Designing a minibinder for an AraC/XylS-type helix-turn-helix protein

This site asks a binder to cover exposed leucine and isoleucine side chains while satisfying the glutamates, arginines, amides and backbone groups around them. The target was an HTH araC/xylS-type domain-containing protein from Gammaproteobacteria, and the binder had 85 residues in three helices. All structures and binding outcomes here were computed, not measured.

Target sequence: MKTDYHLKLKPVIRYLEKNYNTQLNLEDVARIASLSPYHFHRVFKAVTNETLNDYLRRLRLQQAAQDLFYKKPAVIEVALEYGFSSSQSFAKAFRKYFNMSPTDVRSCPSVELFSIAIQNSKMGHQLSKNGNDSTDADSYTSPHTKQRRVTMERKQFEPTTLAYVRVTGPYGENYEPAIGKLYQWAGAEGVADATCIFIYHDNPELTPVDKCRTDICLMVPESVKIAGDIELQAFVGGEYATLRTTITDKQQYGPAWNDHISQIVDLGIEMDDRPCFELYHSYDAEKGITDVSFCSAIK

Starting binder: MSEENRKELEEQVEYYLRQYLKVLRKRLRAAEEFFEETGDEELKERLLSILGRRFIQFIESLESAIERFIETKDPTMFDSLNFLL

Modelled complex:
């Protein structure tokens, strides 16, 4: 059975276009797509190439531009109407998206020039979102099209026990003390070579970043003796879509996750509610090379 | 409702009220400073009306999030409030 995520999101896009500056209920938005709120943000970004927050901000800025051109209001009035704290913060965000100040748009001499400016801002914004990958020297190829080198695979995971330390806060930050605690305990228990996974429980777009939860885990026998901050949880296993890759720079994690989710969307694979995780196969400390799989629960 | 769920509710409500008050103070200050510079009373009234409507939106959304949290015990019921900040 193949899920068409583009089709699922069409009514969501229509809903957002009518409700971008009003009370927005994420549970209702995700329900429109028949997705859980847990997975909605990743699917939305994979399909639209924008986060939900960026999408809503762009809709607000687009309407603000219409108001400025047609109604000629004071800039502070438009700024407050669309949820900005000041004319200065509004103008900064506005210029980022349109390459024009709010005053420039208000003073635009014709509908034709206004329409061209709006169209150009959409093209520039989309290119900016994708620009880092498009500037790679490897983008030049012979007549053969460059093929994707890493292919997603389906993998069945057996149930097991996880010994873990939870980090609360922005993803990617302050992991070192938790890793230290976990491996100090693991050394004492003789399990330091166990498989390591990082489980991400929350959506950083929606859950306040200082409340996001990461479980840094080792797969261990049930019989281990826990101590200190170490806790145990069950890993229920099941089927996952996995994308294995080599990471040499922390900035590569984001694009790799996006690639993983995009392959799930393109193949129409139905996602399950179990949390996503990273599975660490190896780490070469001398070269700074990490062999990791990005894993998403599927039905 | 369990003691853990009551503490979570209190933490969520405190967090979003504090965040909104911070933003509201900035918006009110911006509106006051603009009036002091221009003296435009009619614009001042429109700015205050805008801020009033947005405050009501926030309060209604917070009430809805509280009701949904009590029903579901899921703290992510508060996440949508971030779209109003």
């Amino acid at each position: 059975m193949k899920t068409d995520y583009h089709l699922k999101l069409k009514p969501v896009i229509r809903y957002l276009e009518k409700n971008y500056n009003t009370q927005l209920n994420l549970e209702d938005v995700a329900r429109i797509a028949s997705l859980s709120p847990y997975h909605f943000h990743r699917v939305f970004k994979a399909v639209t190439n924008e986060t939900l927050n960026d999408y809503l901000r762009r809709l607000r800025l687009q309407q603000a531009a219409q108001d400025l051109f047609y109604k000629k209001p004071a800039v502070i009035e438009v700024a407050l109407e669309y949820g900005f704290s000041s004319s200065q913060s509004f103008a900064k965000a506005f210029r980022k998206y349109f390459n024009m100040s709010p005053t420039d748009v208000r003073s635009c001499p014709s509908v034709e020039l206004f329409s061209i400016a709006i169209q150009n801002s959409k093209m520039g914004h989309q290119l900016s979102k994708n620009g880092n990958d498009s500037t790679d020297a490897d983008s030049y190829t012979s007549p053969h099209t460059k093929q994707r080198r890493v292919t997603m695979e389906r993998k069945q995971f057996e149930p097991t026990t996880l010994a873990y330390v939870r980090v609360t806060g922005p993803y990617g930050e302050n992991y070192e003390p938790a890793i230290g605690k976990l491996y100090q305990w693991a050394g004492a228990e003789g399990v330091a070579d166990a498989t390591c996974i990082f489980i991400y429980h929350d959506n950083p777009e929606l859950t306040p970043v200082d409340k996001c939860r990461t479980d840094i885990c080792l797969m261990v026998p049930e019989s281990v003796k826990i101590a200190g901050d170490i806790e145990l949880q069950a890993f229920v296993g099941g089927e996952y879509a996995t994308l294995r890759t080599t990471i040499t720079d922390k900035q590569q994690y984001g694009p790799a996750w996006n690639d993983h989710i995009s392959q799930i969307v393109d193949l129409g694979i139905e996602m399950d509610d179990r949390p996503c995780f990273e599975l660490y196969h190896s780490y070469d400390a001398e070269k700074g090379i990490t062999d990791v799989s990005f894993c998403s629960a599927i039905k | 409702m369990s003691e853990e769920n009551r503490k979570e509710l209190e933490e969520q409500v405190e967090y979003y009220l504090r965040q909104y008050l911070k933003v509201l103070r900035k918006r009110l200050r911006a509106a006051e400073e603009f009036f002091e510079e221009t003296g435009d009373e009619e614009l001042k009234e429109r700015l205050l009306s805008i801020l009033g409507r947005r405050f009501i939106q926030f309060i209604e959304s917070l009430e809805s999030a509280i009701e949904r949290f009590i029903e579901t015990k899921d703290p992510t019921m508060f996440d949508s409030l971030n779209f109003l900040l």

Residues belong to the binder unless marked as the target's. Each step made two mutations in the current lead, initially the starting binder, so neither can be credited or blamed alone.

Step 1. R53K with Q57R was predicted to weaken binding sharply. On helix 2, R53 had formed a salt bridge with target E81, whereas lysine held no steady contact despite its matching charge. R57 traded glutamine's contacts with target Q23 for a hydrogen bond to the backbone of target N21, and R68 lost its hydrogen bond to target N25. The new bond apparently did not repay these losses.

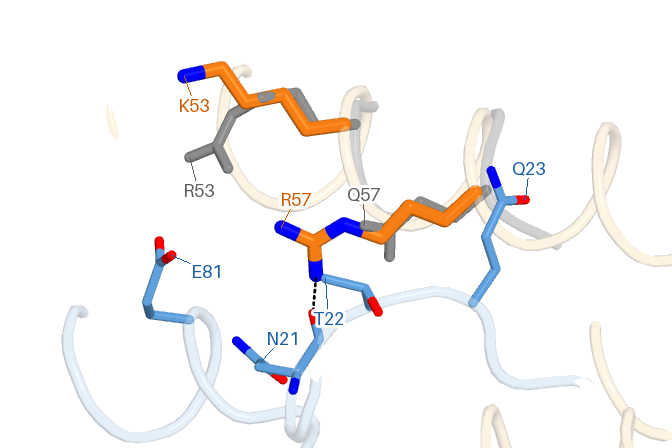
Q57R and R53K near target N21, T22, Q23 and E81, with old side chains gray, new ones orange and target residues blue. Throughout, dashed lines are the polar contacts of just the one model drawn; the text counts only contacts that most of the models share.

Step 2. R27Y and S80Y scored far below the current lead. R27, on helix 1, had lain against target L80, G83 and S85, hydrogen bonding to the backbone of that glycine. S80, on helix 3, had touched target N25 and bonded to the backbone of target L26. The variant could not be placed reliably, so any clash from the rigid rings remained a guess.

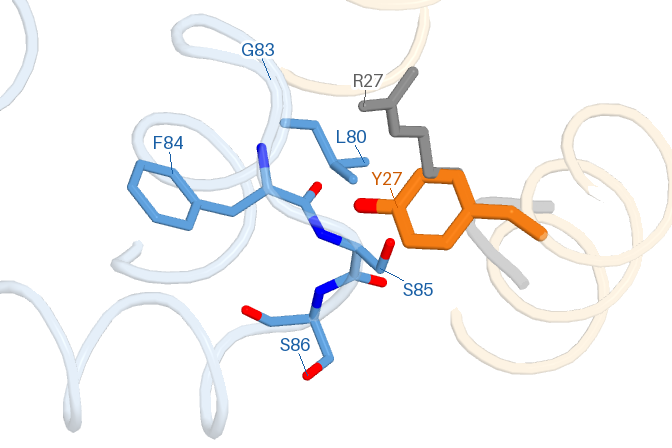
R27Y, overlaid on the earlier pose, beside target L80, G83, F84 and S85.

Step 3. Combining L47F and R68K weakened predicted binding greatly. L47 had nestled against target I76, E77 and L80, while R68 had hydrogen bonded to target N25 and paired with target E27 and D28. No dependable binding geometry emerged. Phenylalanine may have been too bulky, or lysine a poor substitute for arginine's several hydrogen-bond donors.

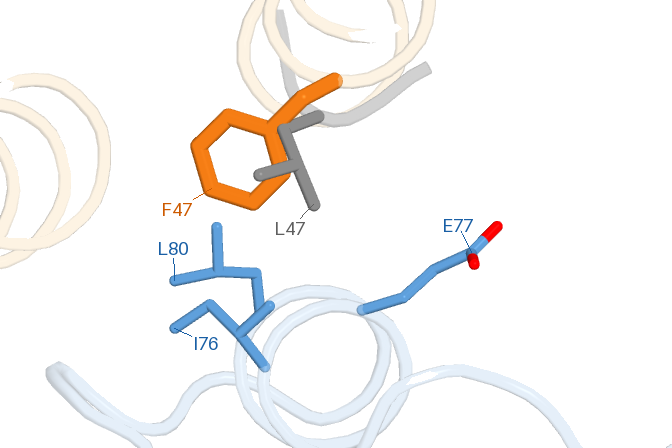
L47F, superimposed on the earlier pose, with target I76, E77 and L80.

Step 4. K26E plus Q57M was predicted to strengthen binding, and became the current lead. M57 lay against both target T22 and Q23, where glutamine had contacted only the latter. A flexible, nonpolar side chain plausibly suited the carbon-rich parts of this loop. On helix 1, E26 only grazed target S85, which lysine had rested against, so the contacts offered no obvious benefit there.

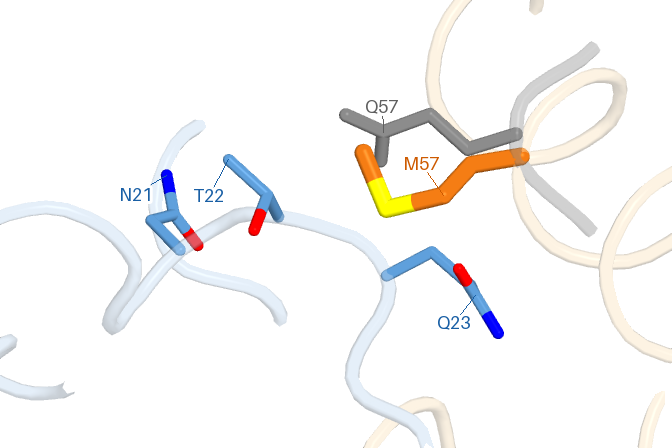
Q57M alongside target N21, T22 and Q23.

Step 5. I50V with R53W fell far below the current lead. I50 had covered target L80 and E81, next to the salt bridge from R53. Valine is shorter and tryptophan cannot pair charges, so both interactions may have suffered, but the modelled arrangement was too uncertain to tell.

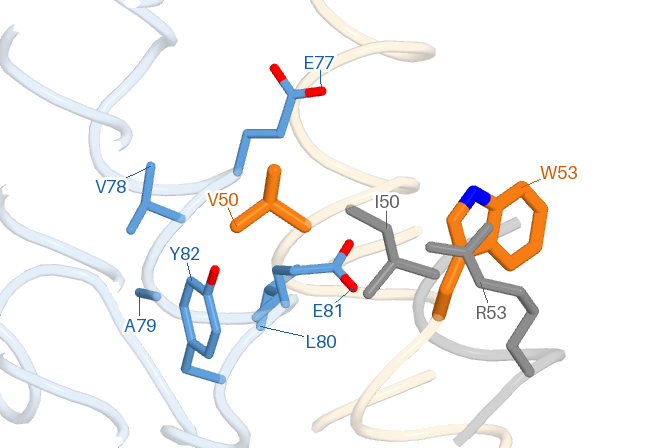
R53W and I50V, laid onto the earlier pose, near target E77, L80 and E81.

Step 6. R54Y and S80M were predicted to weaken binding substantially. Y54 kept arginine's hydrogen bonds to target N21 and the backbone of target E81, added one to the backbone of target G83, and removed a positive charge near target R60. M80 spread across target L24, N25, L26 and L52, but lost serine's backbone partner at target L26. That lost hydrogen bond may have mattered, though the otherwise richer contacts did not explain so large a drop.

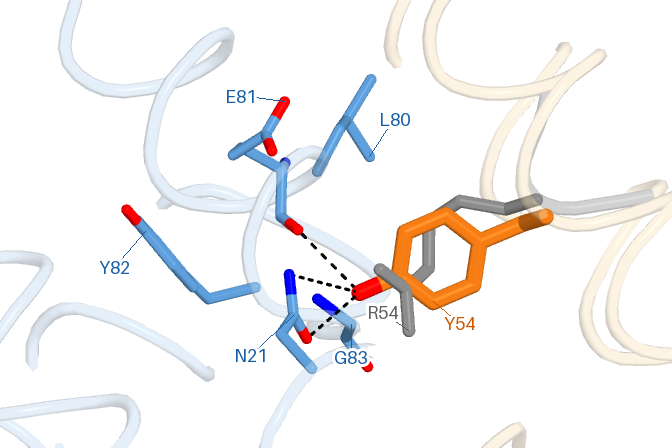
R54Y among target N21, L80, E81, Y82 and G83.

Step 7. The R46H and S80R variant scored well below the current lead, a large loss. On helix 2, H46 still reached target E77, but with a hydrogen bond in place of a salt bridge. R80 merely brushed target L24 through E27 and gave up serine's hydrogen bond. L43 also lost target A74, and R68 its bridge to target D28. Like tyrosine and methionine, arginine may have been too large for position 80.

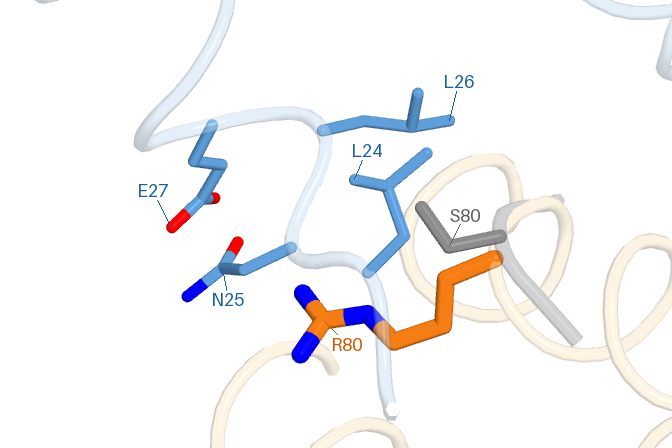
S80R next to target L24, N25, L26 and E27.

Step 8. M57S with R68Y brought a steep fall in predicted binding. Serine left target T22 and scarcely reached target Q23. Tyrosine only skimmed target E27, abandoning arginine's hydrogen bond and salt bridges. N82 gained contact with target P208, apparently too little to compensate.

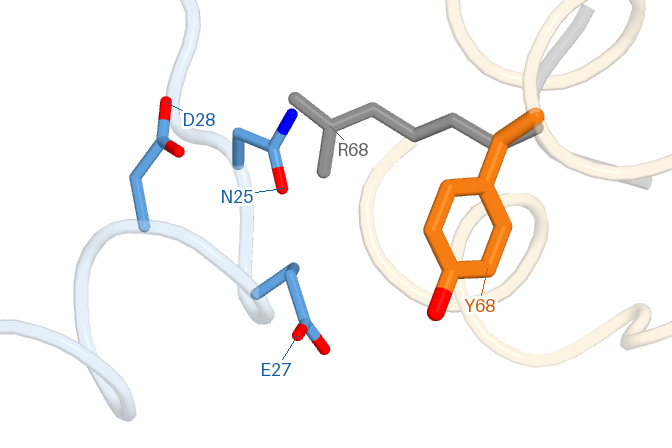
R68Y facing target N25, E27 and D28.

Step 9. I50D and N82L scored far below the current lead, with no trustworthy placement on the target. Aspartate would put a negative charge where isoleucine had covered target L80 and E81, inviting repulsion. On helix 3, leucine could not reproduce the side-chain hydrogen bond from N82 to the backbone of target L206.

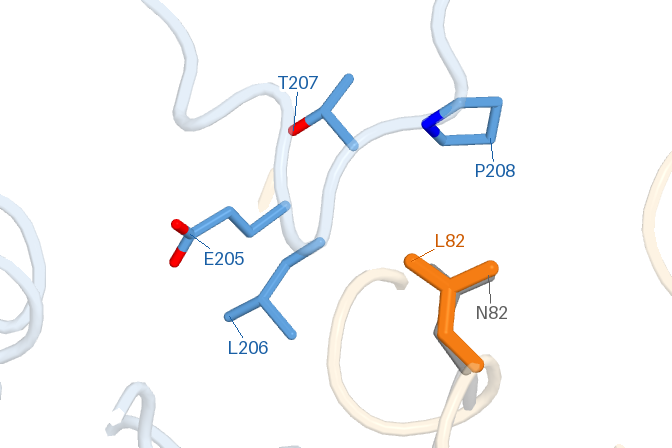
N82L, mapped onto the earlier pose, by target E205, L206, T207 and P208.

Step 10. L43G plus R54E was predicted to weaken binding severely, and the complex was again poorly defined. Glycine removed the side chain that had touched target A74 and E77, and may have loosened helix 2. Glutamate might have seemed a good partner for target R60, but it could not donate arginine's hydrogen bond to the backbone of target E81.

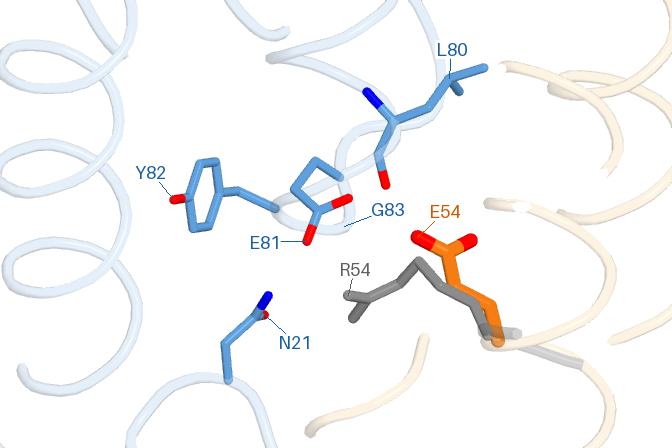
R54E with target N21, L80, E81, Y82 and G83.

Step 11. F83L and L84N, on helix 3, scored about level with the current lead and were not kept. L83 retained target L52, N53 and L206 and its own backbone's hydrogen bond to target R60, but lost target L56. Where L84 had hardly met target T22, asparagine touched target Q23 and bonded to the backbone of target L24. Gains and losses may have cancelled.

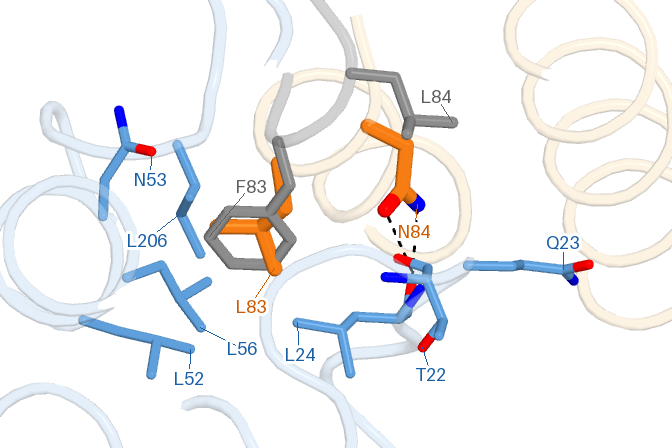
F83L and L84N amid target T22, Q23, L24, L52, N53, L56 and L206.

Step 12. F34E with L84Q scored above the current lead and replaced it, retaining K26E and Q57M. On helix 1, E34 rested against target I76, as phenylalanine had. Q84 brushed target Q23 instead of target T22. These contacts did not explain the gain, though polar side chains may have suited partly exposed positions better.

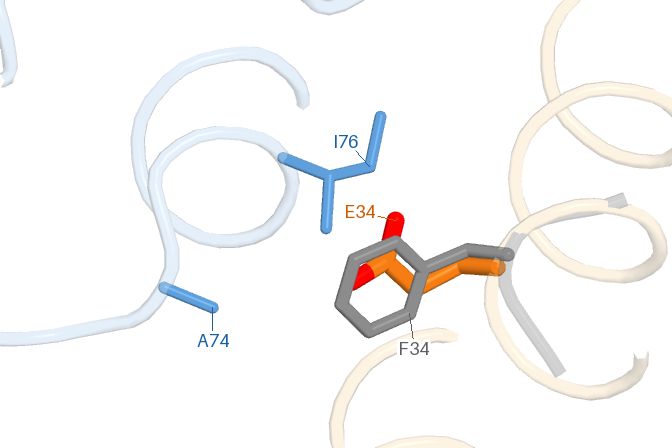
F34E beside target A74 and I76.

Step 13. R53L and R68P were predicted to weaken binding. The salt bridges to target E81 and E27 disappeared, and neither replacement made a lasting contact. Proline could also have disturbed the end of helix 2. S61 gained a hydrogen bond to target Q23, while N82 lost some contact with target L206.

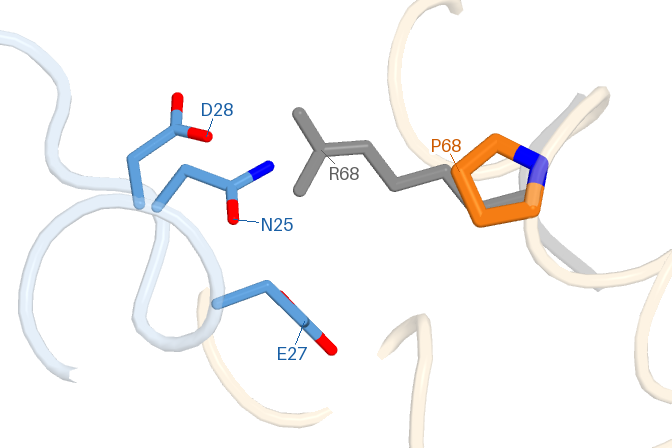
R68P near target N25, E27 and D28.

Step 14. I50K with N82V scored below the current lead. K50 formed a salt bridge with target E81 and touched target E77, but no longer covered target L80. V82 lost the backbone hydrogen bond to target L206 and nearly all contact with it. The added charge pair seemingly could not offset the loss of nonpolar cover and that bond.

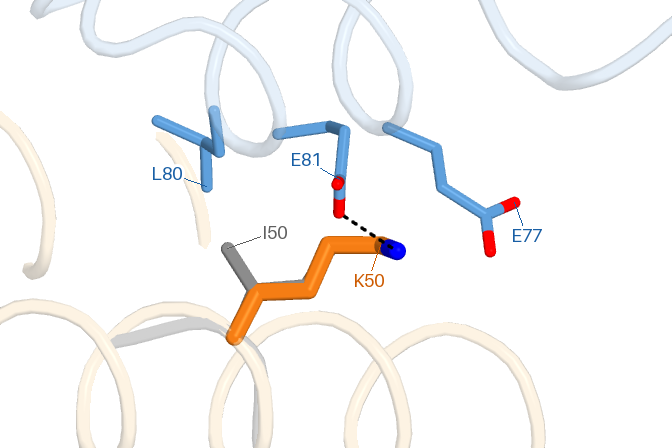
I50K with target E77, L80 and E81.

Step 15. I56N and F83Y left predicted binding essentially unchanged and were not adopted. Position 56, on helix 2, had no persistent target contact either way. Y83 kept target L52, N53, L56 and L206, but lost target L24 and the hydrogen bond to target R60, while R68 regained contact with target N25. As with leucine, most of this patch stayed covered.

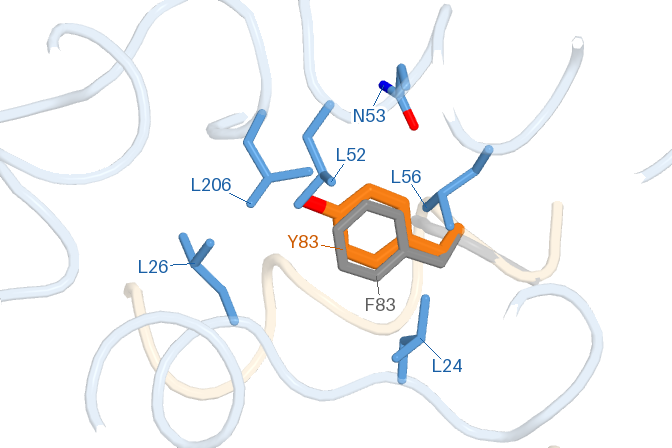
F83Y surrounded by target L24, L26, L52, N53, L56 and L206.

The best design came from step 12 and carried K26E, F34E, Q57M and L84Q. It scored far above the start, with a confidently predicted interface in which E26 hydrogen bonded to target S85 and E11 paired with target K211.

Final binder: MSEENRKELEEQVEYYLRQYLKVLRERLRAAEEEFEETGDEELKERLLSILGRRFIMFIESLESAIERFIETKDPTMFDSLNFQL

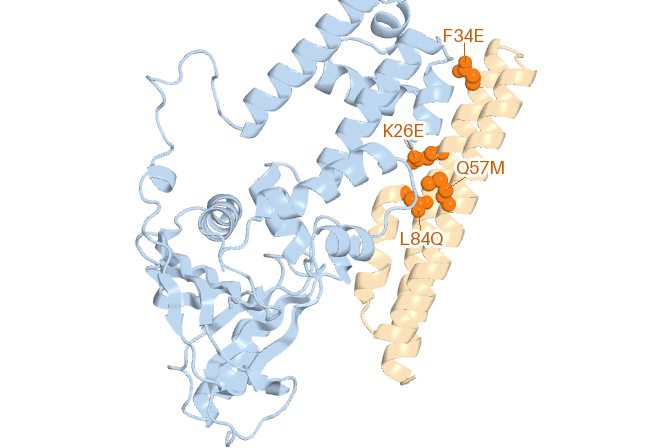
The final complex, with the target pale blue, the binder pale orange and side chains changed from the start as orange spheres.

The predictions favored two nonpolar contact regions, with the caveat that every mutation had a partner. L47, I50 and L51 supplied aliphatic cover around target L80. F83 met the leucine-rich patch around target L52 and L206, where leucine or tyrosine also appeared acceptable. Methionine suited position 57, while the best design had polar residues at 26, 34 and 84.

Around these regions, the predictions favored arginines at 46, 53 and 68 for target E77, E81 and E27, and hydrogen bonds to the target backbone from R27, R54, small S80 and N82. They argued against bulk at 80, charge at 50, nonpolar residues at 82 and replacing those arginines, even with lysine.